Our starting design is an antibody Fv modelled against a response regulator from Pseudomonadota, with loops from both VH and VL gathered around one target helix and its neighboring loops. Every structure and every verdict on binding here is computed; none has been measured.

The target sequence is: MTVQRILIVEDEPLIAMMLEDFVDALGKTCVGTCDTVQSALATIADETPDAVILDVNLSGGEKSWPVADALAEKGIPFVLSSGGDEVVDGHADRPRLSKPFTMDGMEKALAALG

The starting design is: VH: QVQLVQSGAEVKKPGSSVKVSCKASGGSISNNLVSWVRQAPGQGLEWMGWIIHFLDQTNYAQKFQGRVIITADESSNTAYMELNSLKSEDTAVYYCAKSSPTSEYTGGVRYYFYIDIWGQGTMVTVSS VL: DIVLTQTPLSLPVSLGDQASISCRSSQSVRDKSGHKYIHWYLQKPGQSPKLLIYKTSDRASGVPDRFSGSGSGTDFTLKISRVEAEDLGVYFCSQLGFLFPTTFGAGTKLELK

Backbone model:
């Protein structure tokens, strides 16, 4: 199993762009970036990513758990990106990515998928 | 309307330090990328580093690594650049500059990022 | 590091002339993420730089349509169709990055003959 085609689900523009740079620097492909649950679900259906970097909190207070549930149902691995002590309903064992965002942290999180 | 107002001109001796402030109004300093750029008399623009305060992340140009400290204070909405061990070659106008991302929606989202607002500049003269 | 090479460094013109300024990068500057674009700034005497063109070709608010930007990959151009007195000053191209340092071209001074 090779993690190569990655979808980023992130509503904070600076974080999204930093994660896109990290994906590119690791020699992988970002197949898209989404800032809502609805656009993420549509893109997952269209692009069929190998893995997802999934922000827990999206804009407007929206939680990304519907995306996490859909990914689990489809067997698509994902890393949770969170800002702190968030309650992780049903997804506590997923790899996590947190501040400060670094290449080493990204590489380790993606390596933990599988 | 976002504005960046910097502290006033300073005259310093070699070996001393300077700390330039950059206060934002009309927008948050902590939620944006703030860059520091200097310009020696008659010369071009030289990037020194940036801070993204809400991510607790900084990046410094290698030339200034170990001499520059870039910080921000969210409560006063102010960024700071401190340059230590000053030399005459550090005589320059020092600018803070803000970058705010914009987005484009075409099936997903694409983000764009560039310096859009500059402070008025702070002249720092280093002479013995 | 991405080196931006501007040519010419000095561009003497008469008012009404067309002007063209080149910015060439040492590495491909891609549009996959926003920090991979070229941006143009104008610095008038005694002033701070001001944004002129962003995302290679988009004019900043209040910038007249006589300014146009183009290019891709390593080669970028700023054109002024009819130079006016208010256009005089130093033009800088720039790129901004997270993994690579932000860099600027050396500048092109647009000045009267």
């Amino acid at each position: 199993m090779t993690v190569q085609r990655i979808l980023i689900v992130e509503d904070e523009p600076l974080i999204a762009m930093m994660l896109e740079d990290f994906v590119d620097a690791l020699g992988k492909t970002c197949v898209g970036t989404c800032d809502t649950v609805q656009s993420a679900l549509a893109t997952i259906a269209d692009e069929t990513p190998d893995a997802v970097i999934l922000d827990v909190n999206l804009s407007g207070g929206e939680k990304s758990w519907p995306v996490a549930d859909a990914l689990a149902e489809k067997g698509i691995p994902f890393v949770l990106s969170s800002g702190g002590d968030e309650v992780v309903d049903g997804h506590a064992d997923r790899p996590r990515l947190s501040k400060p965002f670094t290449m080493d942290g990204m590489e380790k999180a993606l390596a933990a998928l599988g | 309307q976002v504005q960046l107002v910097q502290s006033g001109a300073e005259v310093k001796k070699p070996g001393s330090s300077v700390k330039v402030s950059c206060k934002a109004s009309g927008g948050s300093i902590s939620n944006n990328l703030v860059s520091w750029v200097r310009q020696a008399p008659g010369q071009g623009l030289e990037w020194m580093g940036w801070i993204i305060h809400f991510l607790d992340q900084t990046n410094y140009a290698q030339k200034f690594q170990g001499r520059v400290i870039i910080t921000a204070d969210e409560s006063s909405n102010t960024a700071y650049m401190e340059l230590n061990s000053l030399k005459s070659e550090d005589t320059a106008v020092y600018y803070c500059a803000k970058s705010s991302p914009t987005s484009e929606y075409t099936g997903g989202v694409r983000y764009y990022f560039y310096i859009d607002i500059w402070g008025q500049g702070t002249m720092v003269t280093v002479s013995s | 590091d991405i080196v931006l090479t501007q040519t010419p460094l000095s561009l003497p013109v008469s008012l009404g002339d067309q002007a063209s300024i080149s910015c060439r990068s040492s590495q491909s500057v891609r549009d996959k993420s926003g920090h991979k674009y070229i941006h143009w700034y104008l610095q008038k005497p005694g002033q701070s730089p001001k944004l002129l063109i962003y995302k290679t070709s988009d004019r900043a608010s209040g910038v007249p349509d006589r300014f146009s930007g183009s290019g891709s990959g390593t080669d970028f151009t700023l054109k002024i169709s009819r130079v006016e007195a208010e256009d005089l000053g130093v033009y800088f191209c720039s790129q901004l990055g997270f993994l690579f340092p932000t860099t600027f071209g050396a500048g092109t001074k647009l000045e009267l003959k």

Numbering runs sequentially along each chain, rather than by an antibody scheme. The central helix exposes a hydrophobic face, including target P13, L14, M17 and M18. From CDR-H3, VH P101, Y111 and F113 lie against it, while VH Y105 and V109 reach the target loop from T33 to D35. In CDR-H2, VH I52 and F54 cover target L14, VH L55 meets target I15 and K99, and VH Q57 hydrogen-bonds to the backbone of target F101. VL F98 and L99, in CDR-L3, extend the coverage toward target F22 and M103, and VL H35 hydrogen-bonds to target D21.

The first variant combines VH I52F, VH Y111F and VL S33N. VH I52 rests on target L14, and VL S33 grazes target E20. VH Y111 lies across target P13, A16, M17 and T33 and hydrogen-bonds to the backbone of target E10. The variant is predicted to bind much more weakly. VH F111 loses that bond and target T33, and although VH F52 still meets target L14, nearby VH F54 loses target E12 and L14. The missing hydroxyl or crowding in CDR-H2 could be responsible. Our working design, the best so far, remains the starting one.

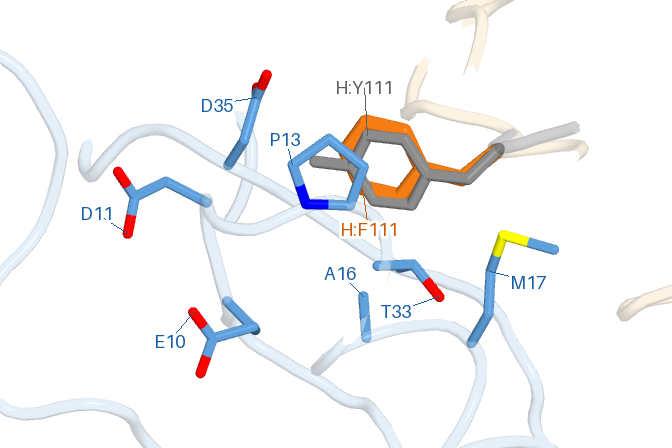
VH Y111F near target E10, P13, A16, M17 and T33, with the old side chain gray, the new one orange and target residues blue. Throughout, dashed lines are the polar contacts of just the one model drawn; a bond that most other predictions lack is treated as absent in the text.

Next come VH N32W, VH F113K and VL K32R. VH F113 covers target L14 and M17, whereas VH N32 only brushes target L14 and VL K32 only brushes target E20. Predicted binding is about the same. VH W32 stays marginal, VH K113 keeps only target M17, and VL R32 reaches target C30 and hydrogen-bonds to the backbone of target V31. VH F54 also loses target L14, so gains and losses may cancel. We keep none of these changes.

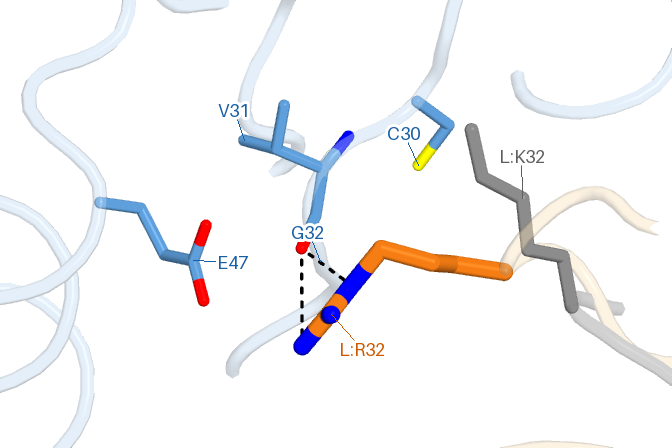
VL K32R near target C30 and V31, with the old binder laid onto the new pose.

Now take VH P101D with VH V109N. The proline sits on target P13; the valine lies along target T33, C34 and D35, with a backbone-to-backbone hydrogen bond to T33. This pair is predicted to be harmful. The backbone bond survives, but VH N109 loses the packing and VH D101 hardly reaches target P13. Polar groups probably serve these snug sites poorly, and the pair is dropped.

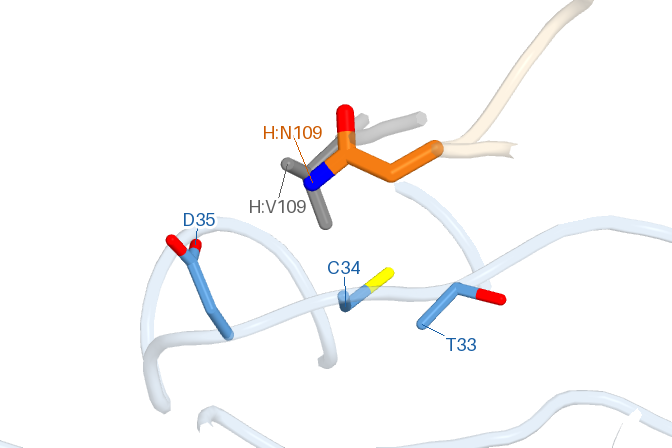
VH V109N beside target T33, C34 and D35.

VH F54V arrives with VL S33L. The phenylalanine covers target E12 and L14, and its backbone hydrogen-bonds to target K99; the serine is at the rim, by target E20. The model predicts weaker binding. VH V54 retains only the backbone bond, and VH L55 loses target K99. Valine seems too short to replace the ring, and a new contact between VL L33 and target C30 does not rescue the variant.

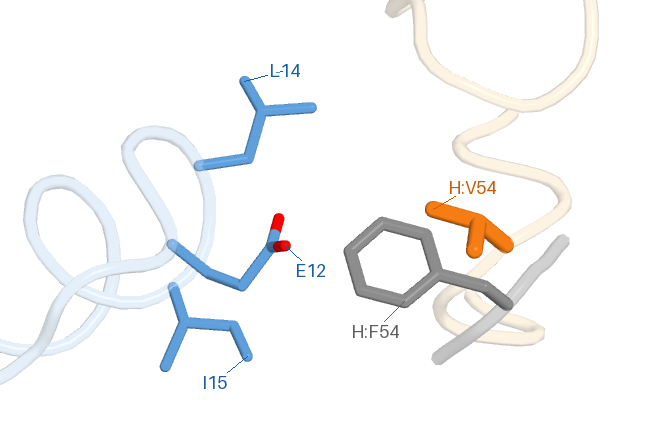
VH F54V beside target E12, L14 and I15.

Consider VH L33I, Y105V and Y111L together. VH L33 skims target L14, VH Y105 packs against and hydrogen-bonds to target D35, and VH Y111 spans the helix and target T33. Binding is predicted to be far weaker. VH I33 now rests on target L14, but VH V105 has no lasting contact, VH L111 loses target E10 and T33, and VH V109 slips off target T33 and C34. Losing both tyrosines plausibly loosens the hold of CDR-H3 on that target loop.

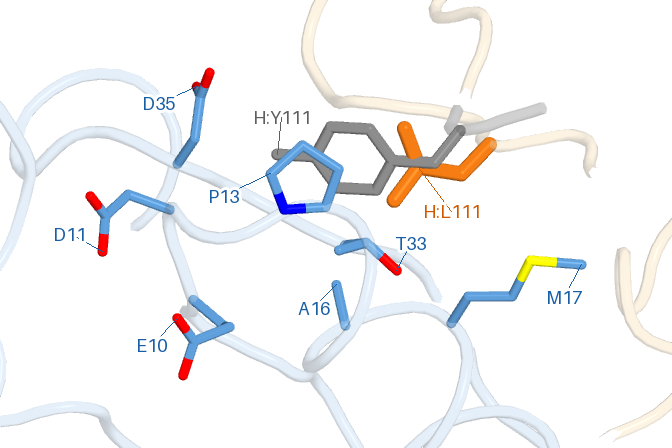
VH Y111L among target E10, P13, A16, M17 and T33.

Another variant carries VH N32D, L33G and Y111Q. The first two replace residues at the fringe of target L14, and the third replaces the ring over target P13 and M17. These changes are predicted to be very harmful. No reliable pose emerges, so we have no new contacts to read. Glutamine may cover the helix poorly, or glycine may loosen CDR-H1.

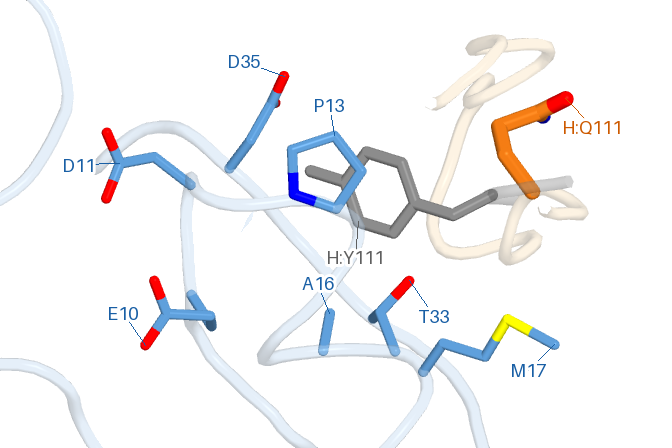
VH Y111Q, with target E10, P13, A16, M17 and T33.

What about VH Y111H with VL S33P? Again we replace the tyrosine linking target E10, T33 and the helix, and the serine near target E20. The pair is predicted to be harmless, though no improvement. VH H111 contacts just target P13 and M17, and VL P33 remains peripheral. So the hydrogen bond to target E10 looks dispensable. Perhaps what suits this site is a flat ring with a polar edge, which histidine and tyrosine share. The working design is unchanged.

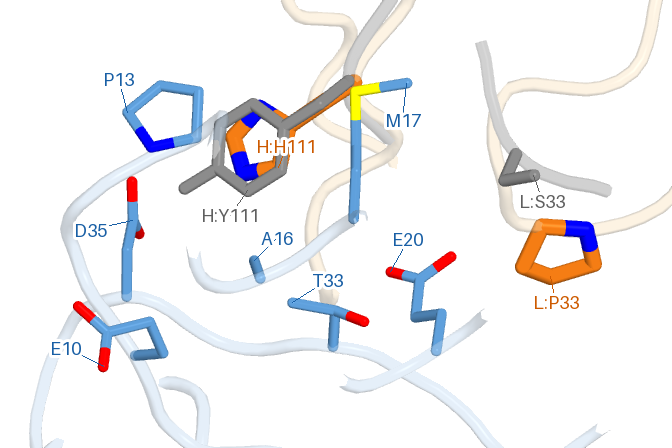
VH Y111H and VL S33P, with target P13, M17 and E20.

We turn to VH V109L, VH Y112F and VL G34V. VH V109 lines the target loop from T33 to D35, VH Y112 is just within reach of target M17, and VL G34 has no stable partner. Predicted binding hardly moves, and the changes are set aside. VH L109 keeps packing against target T33 and D35, though without the backbone bond, and the other two are marginal. Unlike asparagine, leucine preserves a nonpolar surface, which may explain the tolerance.

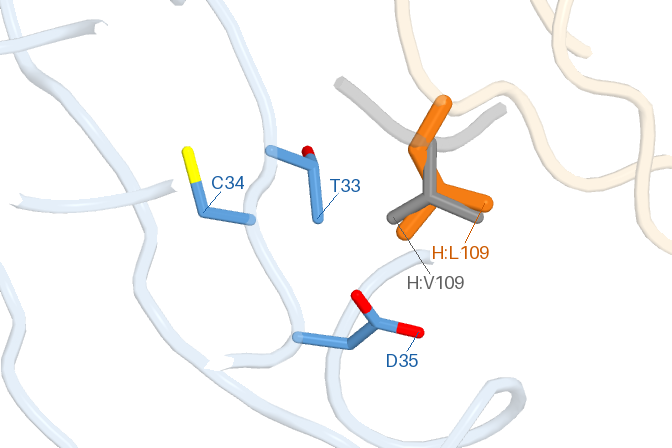
VH V109L against target T33, C34 and D35.

VH N31Y is paired with VH Y105R. The asparagine skims target L14, and the tyrosine hydrogen-bonds to target D35. This variant is predicted to bind about as tightly as the working design. VH R105 forms a salt bridge with target D35, while VH Y31 only grazes target E12 and L14. One polar interaction apparently stands in for another, and we retain neither change.

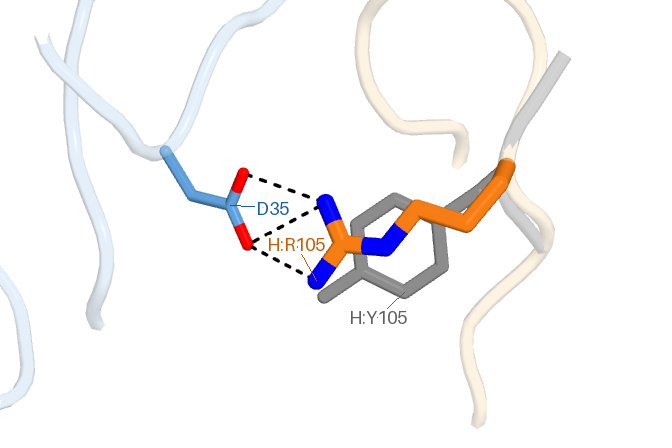
VH Y105R beside target D35.

Then we have VH I52T and Y111D, replacing the isoleucine on target L14 and the tyrosine over target P13, A16 and M17. Much weaker binding is predicted, and the model cannot settle on a pose. Both changes remove nonpolar surface, and aspartate would bring negative charge near target E10 and D11, so either could be at fault.

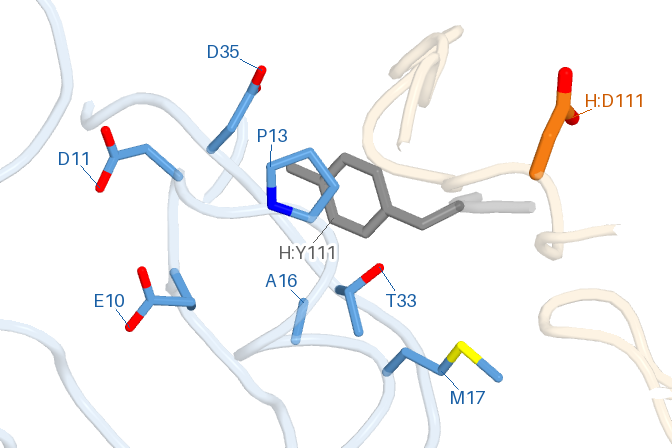
VH Y111D, with target E10, D11, P13, A16 and M17.

VH Y105R returns, now with VH G107L. The tyrosine contacts target D35, and the glycine lies just at the edge of target T43. This combination is predicted to bind more tightly. VH R105 again bridges to target D35, and VH L107 settles against target A42, T43 and D46, on another helix. Since the arginine brought no gain in its earlier pairing, the added leucine surface is the likelier cause, although it was never tried alone. Both changes enter the working design.

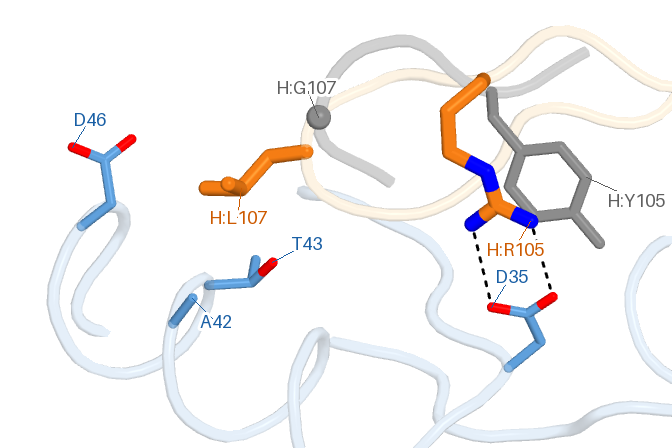
VH G107L and Y105R, with target D35, A42, T43 and D46.

On that background come VH N31R, F54K and L55M. VH N31 skims target L14, VH F54 now rests on target E12, and VH L55 contacts target I15, K99 and F101. The set is predicted to be harmful, and is discarded. VH R31 and K54 both form salt bridges with target E12, and VH M55 trades target K99 for L14 and M18, while VL F98 loses target L14. Exposed salt bridges often gain little because water competes for the charges; here they may not repay the loss of the ring.

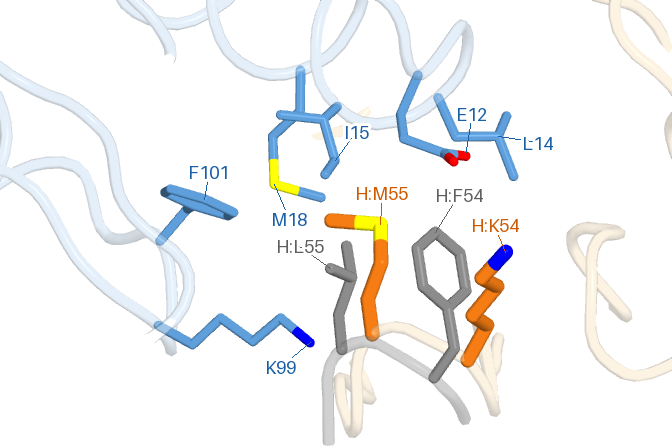
VH L55M and F54K, with target E12, L14, I15, M18, K99 and F101.

Now we combine VH F113I, VL K32R and VL S33R. In the working design, VH F113 rests on target M17, VL K32 brushes target C30, and VL S33 has no steady partner. The changes are predicted to be helpful. VH I113 keeps target M17, VL R32 makes no lasting contact, and VL R33 forms a salt bridge with target E20 while lying against target C30. That arginine is the most plausible contributor, since it adds charge pairing and packing at a previously idle position. All three are carried forward.

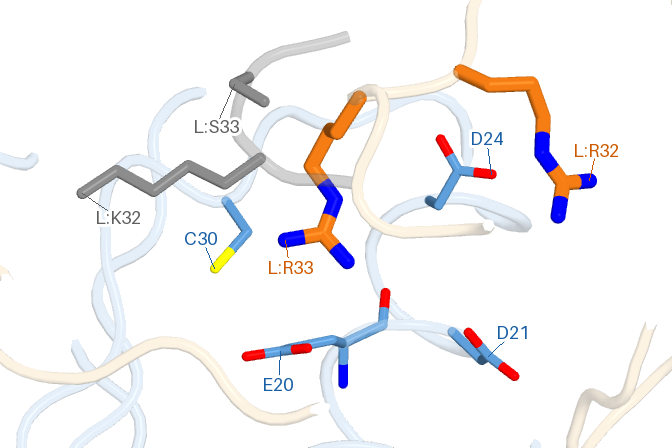
VL K32R and S33R near target E20, D21, D24 and C30, with the old binder laid onto the new pose.

VH N32S comes with VL K36R. The asparagine skims target L14, and the lysine has no consistent contact. Predicted binding is essentially unchanged. The serine is just as marginal and the arginine finds no partner, as we might expect at the periphery, so neither is adopted.

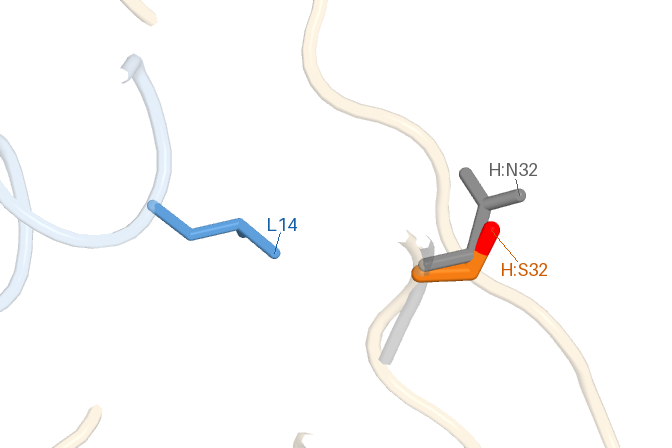
VH N32S near target L14.

The best design overall therefore carries VH Y105R, G107L and F113I with VL K32R and S33R. It has a confidently modelled interface and is predicted to bind much more tightly than the start.

Its sequence is: VH: QVQLVQSGAEVKKPGSSVKVSCKASGGSISNNLVSWVRQAPGQGLEWMGWIIHFLDQTNYAQKFQGRVIITADESSNTAYMELNSLKSEDTAVYYCAKSSPTSERTLGVRYYIYIDIWGQGTMVTVSS VL: DIVLTQTPLSLPVSLGDQASISCRSSQSVRDRRGHKYIHWYLQKPGQSPKLLIYKTSDRASGVPDRFSGSGSGTDFTLKISRVEAEDLGVYFCSQLGFLFPTTFGAGTKLELK

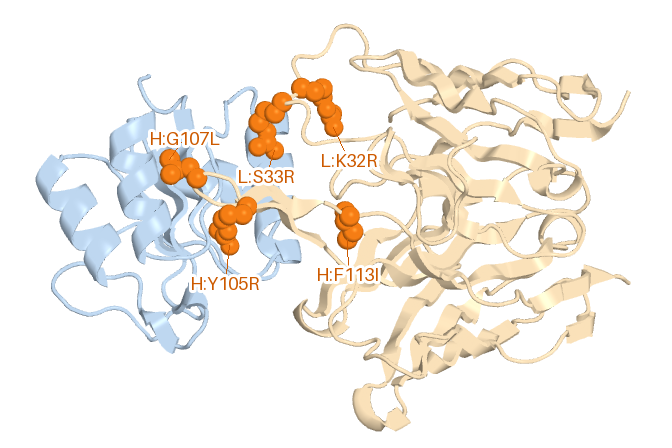
The final complex, with the target pale blue, the binder pale orange and side chains that differ from the start as orange spheres.

So what does this target want? The predictions favor keeping its central helix covered, with an aromatic ring at VH 54, tyrosine or perhaps histidine at VH 111, proline at VH 101, and hydrophobic side chains at VH 55, VH 113, VL 98 and VL 99. They favor a nonpolar residue at VH 109, along target T33 to D35, and the retained VH Q57 still bonds to the backbone of target F101.

The predicted gains come at the edges, in variants with leucine at VH 107 against target A42 and T43, and arginines at VH 105 and VL 33 facing target D35 and E20. The predictions argue against shrinking VH F54 or trading it for a charge, placing nonaromatic residues at VH 111, and making VH 101 and 109 polar together. VH I52 is also best left alone, though all of these cautions rest on changes made in combination.